# Antibody design against a GIY-YIG domain-containing protein: worked problems

The target is a GIY-YIG domain-containing protein from the Patescibacteria group.

Target sequence: MCRDHWFVYMLRCADGSLYTDVTDDVEGAIHDHNNGGGTAYTRTRQPVFLTYSEEYMNRRDAQRRAASIRRLKRAEKERLLVVANLSALEGPATA

Starting antibody Fv, VH then VL, numbered sequentially along each chain: VH: QVQLQESGPGLVKPSETLSLTCTVSGGSSGPGLILWTWIRQSPGKGLEWIGHINQFGNTAYNPSLKSRLTISIDTSKTQFSLKLSSVTAADTAIYYCVRLKVEELDDIWGQGTMVTVSS VL: DIQMTQSPSSLSASVGDRVTITCQASQDVRNYVNWYQQKPGKAPKLLIYDASKLQTGVPSRFSGSGSGTDFTFTISSLQPEDIATYFCQHIYRGRSAFGGGTKVEIK

Structures and outcomes here are all computed, not measured: each verdict on binding is a prediction drawn from a modelled interface, and whether any design really binds is unknown.

## 1. VL Y32F and D50N

Problem: In the starting template, VL Y32 sits in CDR-L1 and VL D50 in CDR-L2. The design carries Y32F, which removes a hydroxyl, and D50N, which removes a negative charge. How does the modelled interface respond?

Solution: It deteriorates sharply, and the starting template stays. Y32 had packed against target R79 and V82, while D50 had formed a salt bridge with R79. With both mutations, the model no longer places the binder with confidence, so there are no new contacts to compare. Asparagine is neutral and cannot keep the salt bridge, which probably contributes, though the two mutations are not separated.

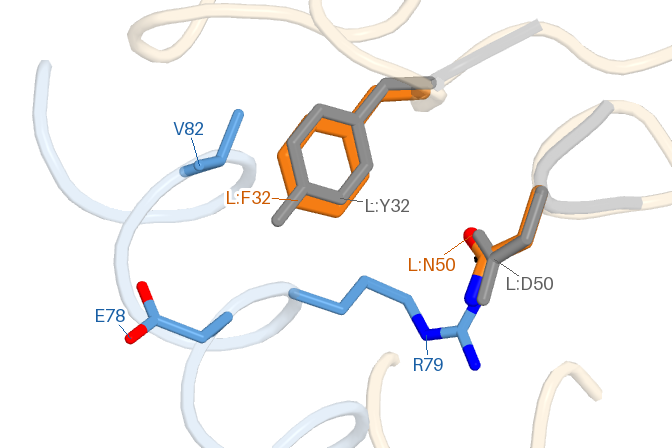
Close-up of VL Y32F and D50N with target E78, R79 and V82; old side chains are gray, new ones orange and target residues blue. In every panel, a dashed line is a polar contact in that particular model; the discussion ignores those that don't recur across predictions.

## 2. VH L33F, N54D and F56Q

Problem: Three VH mutations enter the starting template: L33F in CDR-H1, and N54D and F56Q in CDR-H2. L33 touches target Y52, L80 and A84; F56 packs on E54 and Y56; N54 has no steady contact. Is the trio more or less likely to bind, by the model?

Solution: More likely, and this design becomes the template. F33 keeps L80 and A84 but exchanges Y52 for E54. D54 now reaches L86, as do VH L35 and H52, while VH V102 adds A84. Q56, by contrast, only grazes E54 and E55. The extra contacts around L86 may outweigh the weaker one at position 56, but no single mutation can claim the gain.

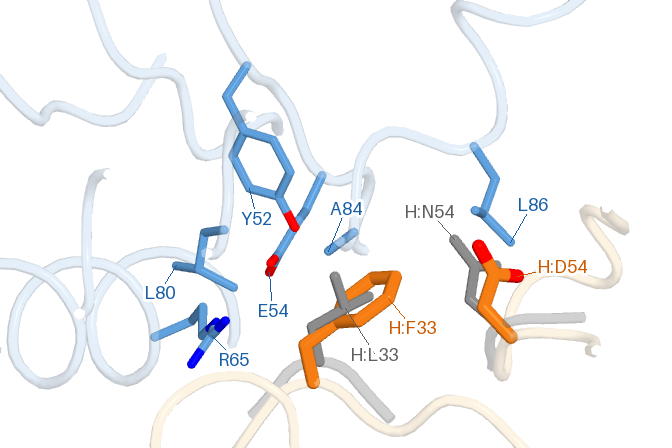
Close-up of VH L33F and N54D with target Y52, E54, R65, L80, A84 and L86.

## 3. VH Q56F, N58R and E104F

Problem: The template now has glutamine at VH 56. This design restores phenylalanine there, adds N58R nearby in CDR-H2, and places E104F in CDR-H3. What happens to the modelled interface?

Solution: It improves again, and all three mutations are carried forward. F56 packs firmly on target E54 and E55, where Q56 had only light contact. R58 keeps the L86 contact of N58 and extends to L89. F104 leaves a marginal contact with R79 for packing on L72 and E76, and VH E103 also gains E76. One backbone hydrogen bond, from VH V102 to R79, is lost. Replacing E104 removes a negative charge from a neighbourhood that includes acidic E76, which may help.

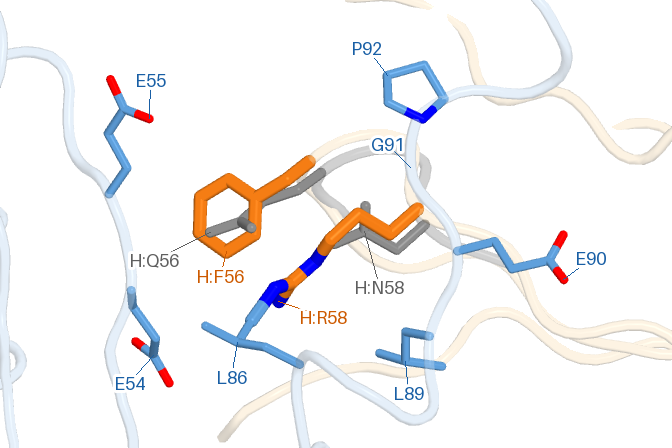
Close-up of VH N58R and Q56F with target E54, E55, L86, L89, E90, G91 and P92.

## 4. VH R58M and T59K, VL Y92I

Problem: Two neighbours in CDR-H2 change, R58M and T59K, together with Y92I in CDR-L3. Arginine becomes a shorter, uncharged side chain, threonine gains a charge, and tyrosine loses its ring. Does the template survive the comparison?

Solution: It does: the modelled interface deteriorates with these mutations. M58 still packs on target L86 but loses L89. At position 59, a backbone-to-backbone hydrogen bond with E90 disappears and K59 finds no steady contact. I92 holds on to V82, just as Y92 did. Methionine's shorter reach may explain the lost L89 contact, although the share of each mutation in the decline is unknown.

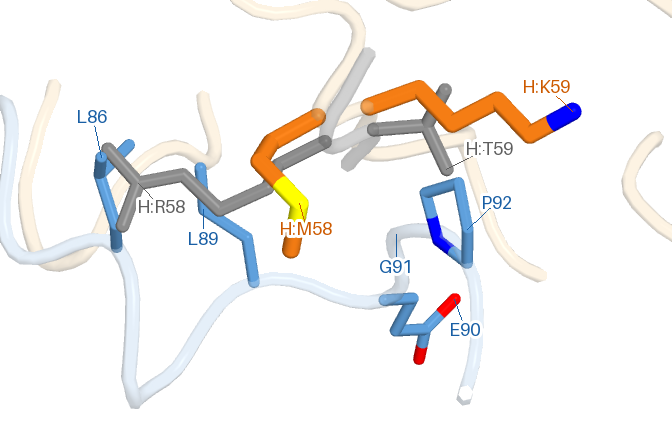
Close-up of VH R58M and T59K with target L86, L89, E90, G91 and P92.

## 5. VH L35F and VL Y32K

Problem: VH L35, in CDR-H1, lightly touches target V83. VL Y32 packs on R79 and V82. What does the model predict when L35F enlarges the first and Y32K gives the second a positive charge?

Solution: Binding becomes less likely, by the model, so the template is unchanged. F35 actually gains contact, packing on V83 and A84. K32 keeps V82 but loses R79. Lysine and R79 are both positive, so repulsion is a plausible reason for that loss. More contact at position 35 does not rescue the pair, and whether F35 itself does harm remains open.

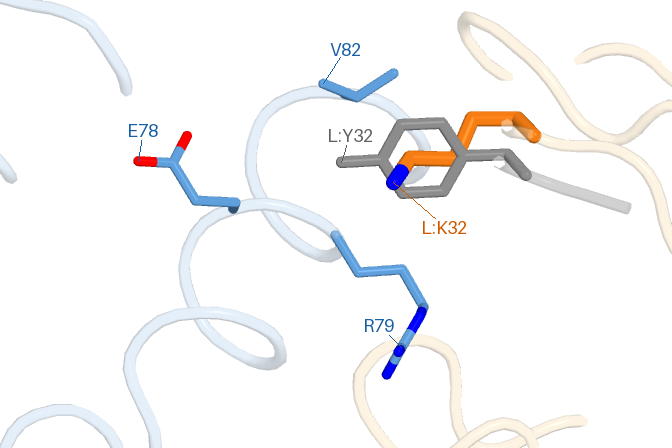
Close-up of VL Y32K with target E78, R79 and V82.

## 6. VL Y32I and I91R

Problem: Both mutations are in VL: Y32I replaces an aromatic residue in CDR-L1 with an aliphatic one, and I91R puts a long, charged side chain in CDR-L3 where isoleucine packs on target V83. Better or worse than the template?

Solution: Worse; the template stays. I32 trades R79 for V83 while keeping V82, and R91 has only a faint contact with V83. Losses also appear in VH: F33 drops A84, R58 drops L86 and E103 drops E76. A charged arginine is a poor match for hydrophobic V83, which may explain the weak contact at 91.

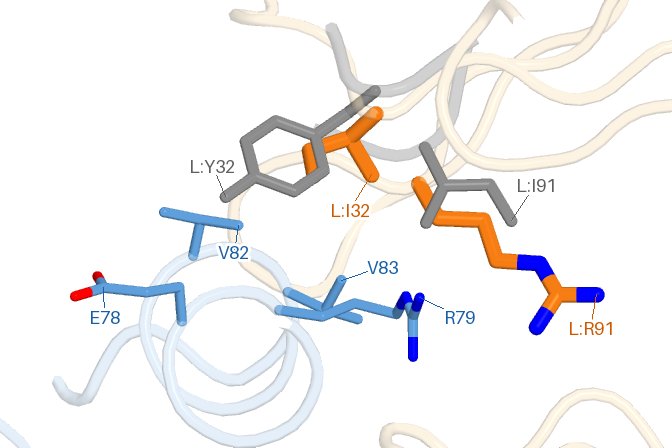
Close-up of VL Y32I and I91R with target E78, R79, V82 and V83.

## 7. VH T59I and VL Y49H

Problem: VH T59 in CDR-H2 shares a backbone-to-backbone hydrogen bond with target E90. VL Y49, a framework residue, barely reaches R79. What do T59I and Y49H do?

Solution: Essentially nothing: the modelled interface holds level, and the template is kept. I59 loses the hydrogen bond to E90 but packs on P92 and A93. H49 touches R79 as lightly as Y49 did. The new hydrophobic packing may offset the lost hydrogen bond, which suggests that this bond is not indispensable.

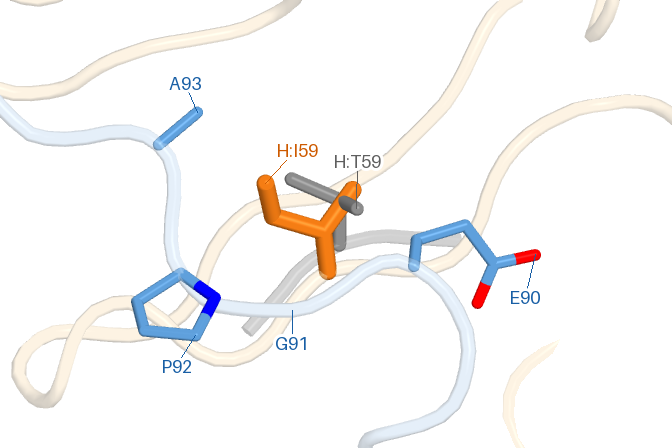
Close-up of VH T59I with target E90, G91, P92 and A93.

## 8. VH L35Y and R58W

Problem: Two VH positions now receive large aromatic residues: L35Y in CDR-H1 and R58W in CDR-H2. In the template, L35 lightly touches target V83 and R58 packs on L86 and L89. Can the model accommodate both?

Solution: No. The modelled interface deteriorates severely and the template stands. The binder has no confidently predicted placement, so the old contacts cannot be traced into the new design. Tyrosine is bulkier and more polar than leucine and may fit poorly at 35, but tryptophan at 58 could be equally to blame.

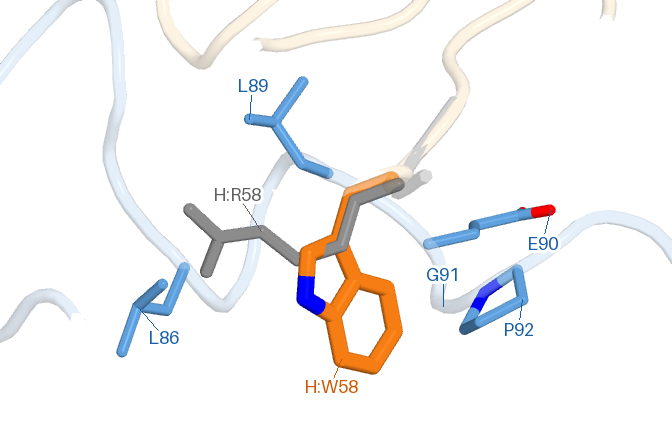
Close-up of VH R58W, laid onto the earlier design's pose, with target L86, L89, E90, G91 and P92.

## 9. VH F33I and VL I91L

Problem: Here one hydrophobic residue replaces another at each site: F33I in CDR-H1 and I91L in CDR-L3. F33 packs on target E54, L80 and A84; I91 packs on V83. Is there anything to gain?

Solution: Yes, the modelled interface improves, and both mutations join the template. Their own contacts are unchanged, so the difference shows elsewhere. The side chain of VH R58 now hydrogen-bonds to the backbone of S53, and the backbone of V102 regains its hydrogen bond to R79. VH E103 loses E76. The contacts do not show how the two swaps bring this about.

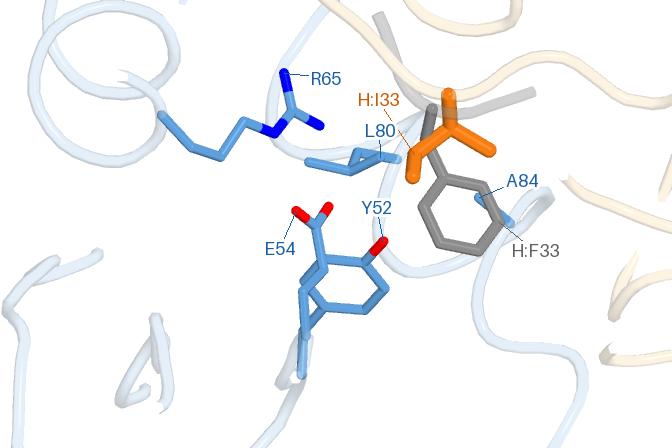
Close-up of VH F33I with target Y52, E54, R65, L80 and A84.

## 10. VH L105E, VL L91I and Y92F

Problem: VH L105, in CDR-H3, packs on target R79. L105E offers that arginine a negative partner. In CDR-L3, L91I restores the earlier isoleucine and Y92F removes a hydroxyl. Does the added charge pay off?

Solution: Not in this combination: the design is less likely to bind, by the model, and the template remains. E105 does form a salt bridge with R79 while still packing on it. I91 keeps V83, F92 keeps V82, and VL K53 no longer sits close to the like-charged R79. Yet the backbone hydrogen bond from VH E103 to R79 is gone. The new charge pair may simply not compensate for that loss.

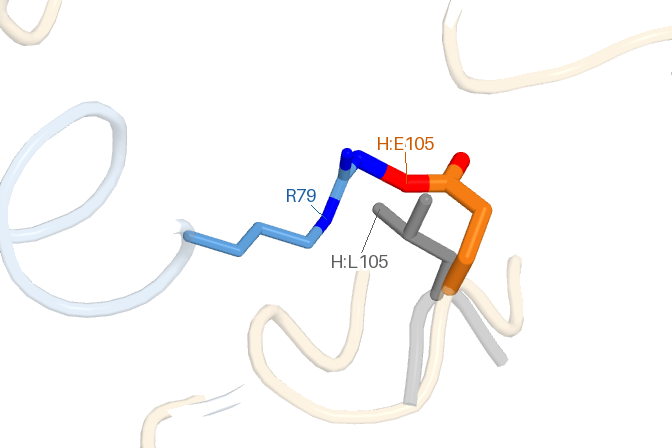
Close-up of VH L105E with target R79.

## 11. VH T59D and E103N, VL Y32A

Problem: In the template, VH E103 in CDR-H3 forms a salt bridge with target R65, packs on L72 and L80, and hydrogen-bonds to R79 through its backbone. VH T59 lightly touches L86 and E90, and VL Y32 packs on R79 and V82. What follows from T59D, E103N and Y32A?

Solution: A steep deterioration, which leaves the template in place. The model loses confidence in where the binder sits, so no replacement contacts can be read. Asparagine has no charge to maintain the salt bridge with R65, a likely contributor. The other two mutations may matter as well.

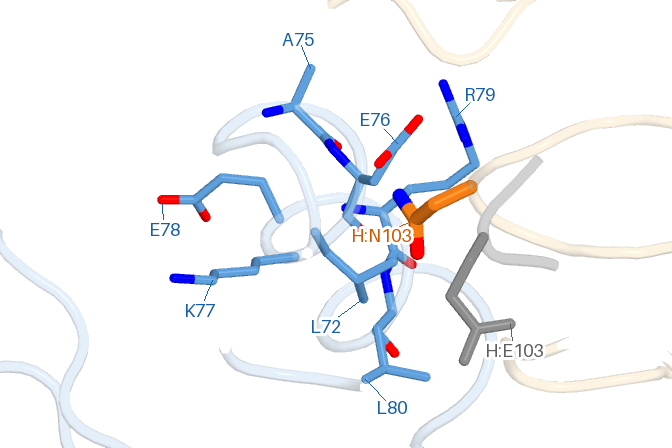
Close-up of VH E103N, laid onto the earlier design's pose, with target L72, A75, E76, K77, E78, R79 and L80.

## 12. VH L105F and VL Q55E

Problem: Position 105 in CDR-H3 changes again, this time to an aromatic residue, L105F. It is paired with Q55E in CDR-L2, where glutamine has no steady contact with the target. Which way does the modelled interface move?

Solution: It improves, and both mutations enter the template. F105 packs on target R79, as L105 did, and E55 still touches nothing steadily. Elsewhere, VL R30 gains a salt bridge with E78, while VH I33 loses E54. An aromatic ring can stack well with an arginine, so F105 may suit R79 better than leucine, but the pairing with Q55E leaves this unproven.

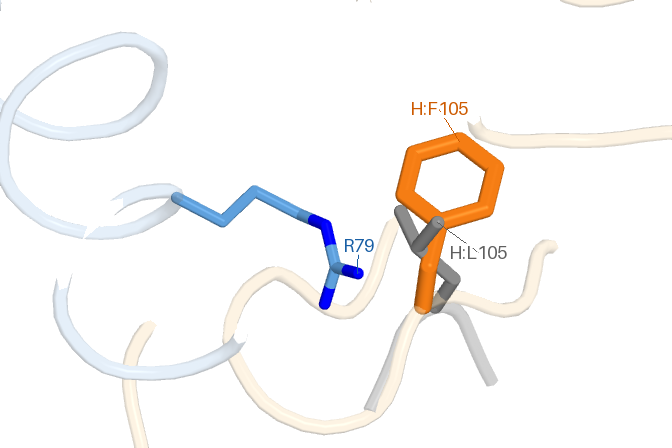
Close-up of VH L105F with target R79.

## 13. VH L35Y and E103A, VL K53T

Problem: L35Y returns, now with E103A in CDR-H3 and K53T in CDR-L2. VH L35 packs on target L86, E103 bridges to R65, and VL K53 lies near R79, a like charge. Could relieving that last clash help the design?

Solution: Any such benefit is swamped: the modelled interface collapses, and the template holds. No placement is predicted with confidence. Alanine removes the charge that pairs with R65 and most of the side chain that packs on L72 and L80, a probable cause, but L35Y is also present and cannot be excluded.

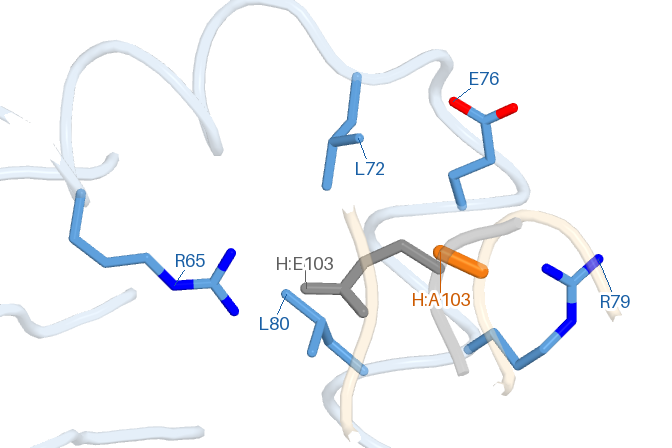
Close-up of VH E103A, laid onto the earlier design's pose, with target R65, L72, E76, R79 and L80.

## 14. VH F56P and VL R95L

Problem: VH F56 in CDR-H2 packs on target E54 and Y56; VL R95 in CDR-L3 barely meets L89. The design substitutes F56P and R95L. What is the predicted effect?

Solution: The design is far less likely to bind, by the model, and the template stays. Its pose is no longer confident. Proline lacks the aromatic ring that packs on E54 and Y56, which may be part of the reason. R95 had little contact to lose, but the result does not clear R95L.

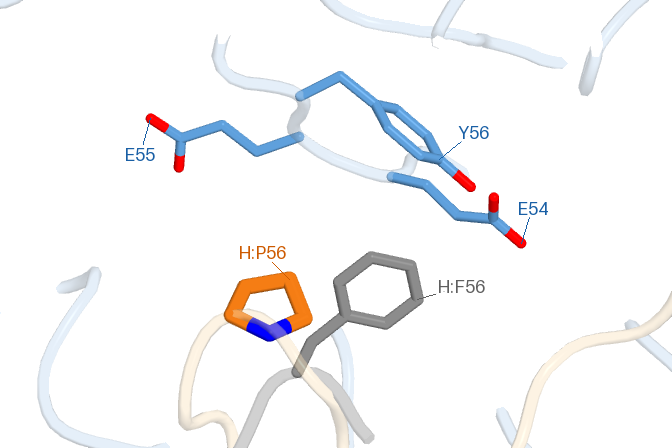
Close-up of VH F56P with target E54, E55 and Y56.

## 15. VH F56Y and VL R95E

Problem: A gentler change at VH 56, F56Y, retains the ring and adds a hydroxyl. Alongside it, R95E reverses a charge in CDR-L3. Is keeping the ring enough?

Solution: Not here. The modelled interface again deteriorates badly, and the template is retained. Y56 packs on target E55 instead of E54 and Y56, and E95 has no steady contact. VH I33 regains E54, but R58 loses its hydrogen bonds to Y52 and to the backbone of S53, and the salt bridge between VL R30 and E78 breaks. Tyrosine's extra polarity may disturb the packing at 56, though R95E could also be responsible.

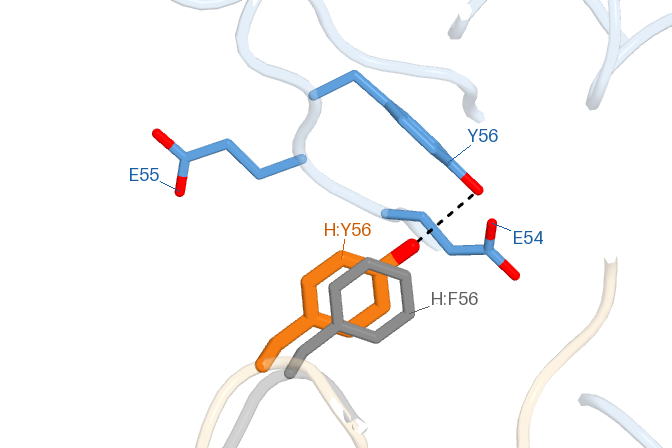
Close-up of VH F56Y with target E54, E55 and Y56.

## The final design

The best design overall is the one formed in problem 12. Against the start it carries VH L33I, N54D, N58R, E104F and L105F, and VL Q55E and I91L. By the model, it is far more likely to bind than the starting antibody.

Final design, VH then VL: VH: QVQLQESGPGLVKPSETLSLTCTVSGGSSGPGIILWTWIRQSPGKGLEWIGHIDQFGRTAYNPSLKSRLTISIDTSKTQFSLKLSSVTAADTAIYYCVRLKVEFFDDIWGQGTMVTVSS VL: DIQMTQSPSSLSASVGDRVTITCQASQDVRNYVNWYQQKPGKAPKLLIYDASKLETGVPSRFSGSGSGTDFTFTISSLQPEDIATYFCQHLYRGRSAFGGGTKVEIK

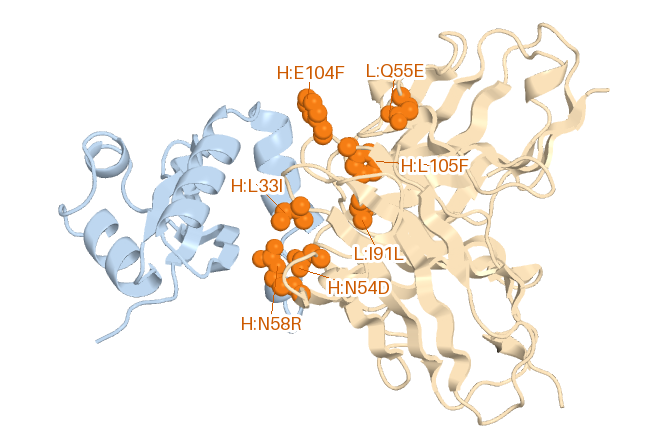
The whole final complex, with the target pale blue, the binder pale orange and side chains that differ from the start as orange spheres.

## What this target wants from a binder

Mutations always came in groups, so these lessons are what the predictions favor, not proven effects of single residues.

Target R79 is the hub. The predictions favor VL D50 as its charge partner, VL Y32 packing beside it, and an aromatic residue at VH 105. Phenylalanine, lysine, isoleucine and alanine at VL 32 all appear in weaker designs. A second acid facing R79, at VH 105, brings no predicted gain.

VH E103 looks valuable for its salt bridge with R65; both designs that neutralize it fail badly. Next to it, phenylalanine at 104 appears in a favored combination.

The hydrophobic surface around L80, V82, V83, A84 and L86 calls for fitted, uncharged side chains: isoleucine at VH 33, leucine at VH 35 and VL 91, and tyrosine at VL 92. Larger aromatics at VH 35 and arginine at VL 91 are best avoided.

Along the edge formed by S53, E54 and Y56, phenylalanine at VH 56 and arginine at VH 58 are favored. Proline or tyrosine at 56, and methionine or tryptophan at 58, accompany losses. VL R95 is worth keeping despite its slight contact, since both designs that replace it fare far worse, each with a change at VH 56. VH 59 seems more forgiving: isoleucine is tolerated, while lysine and aspartate appear only in weaker designs.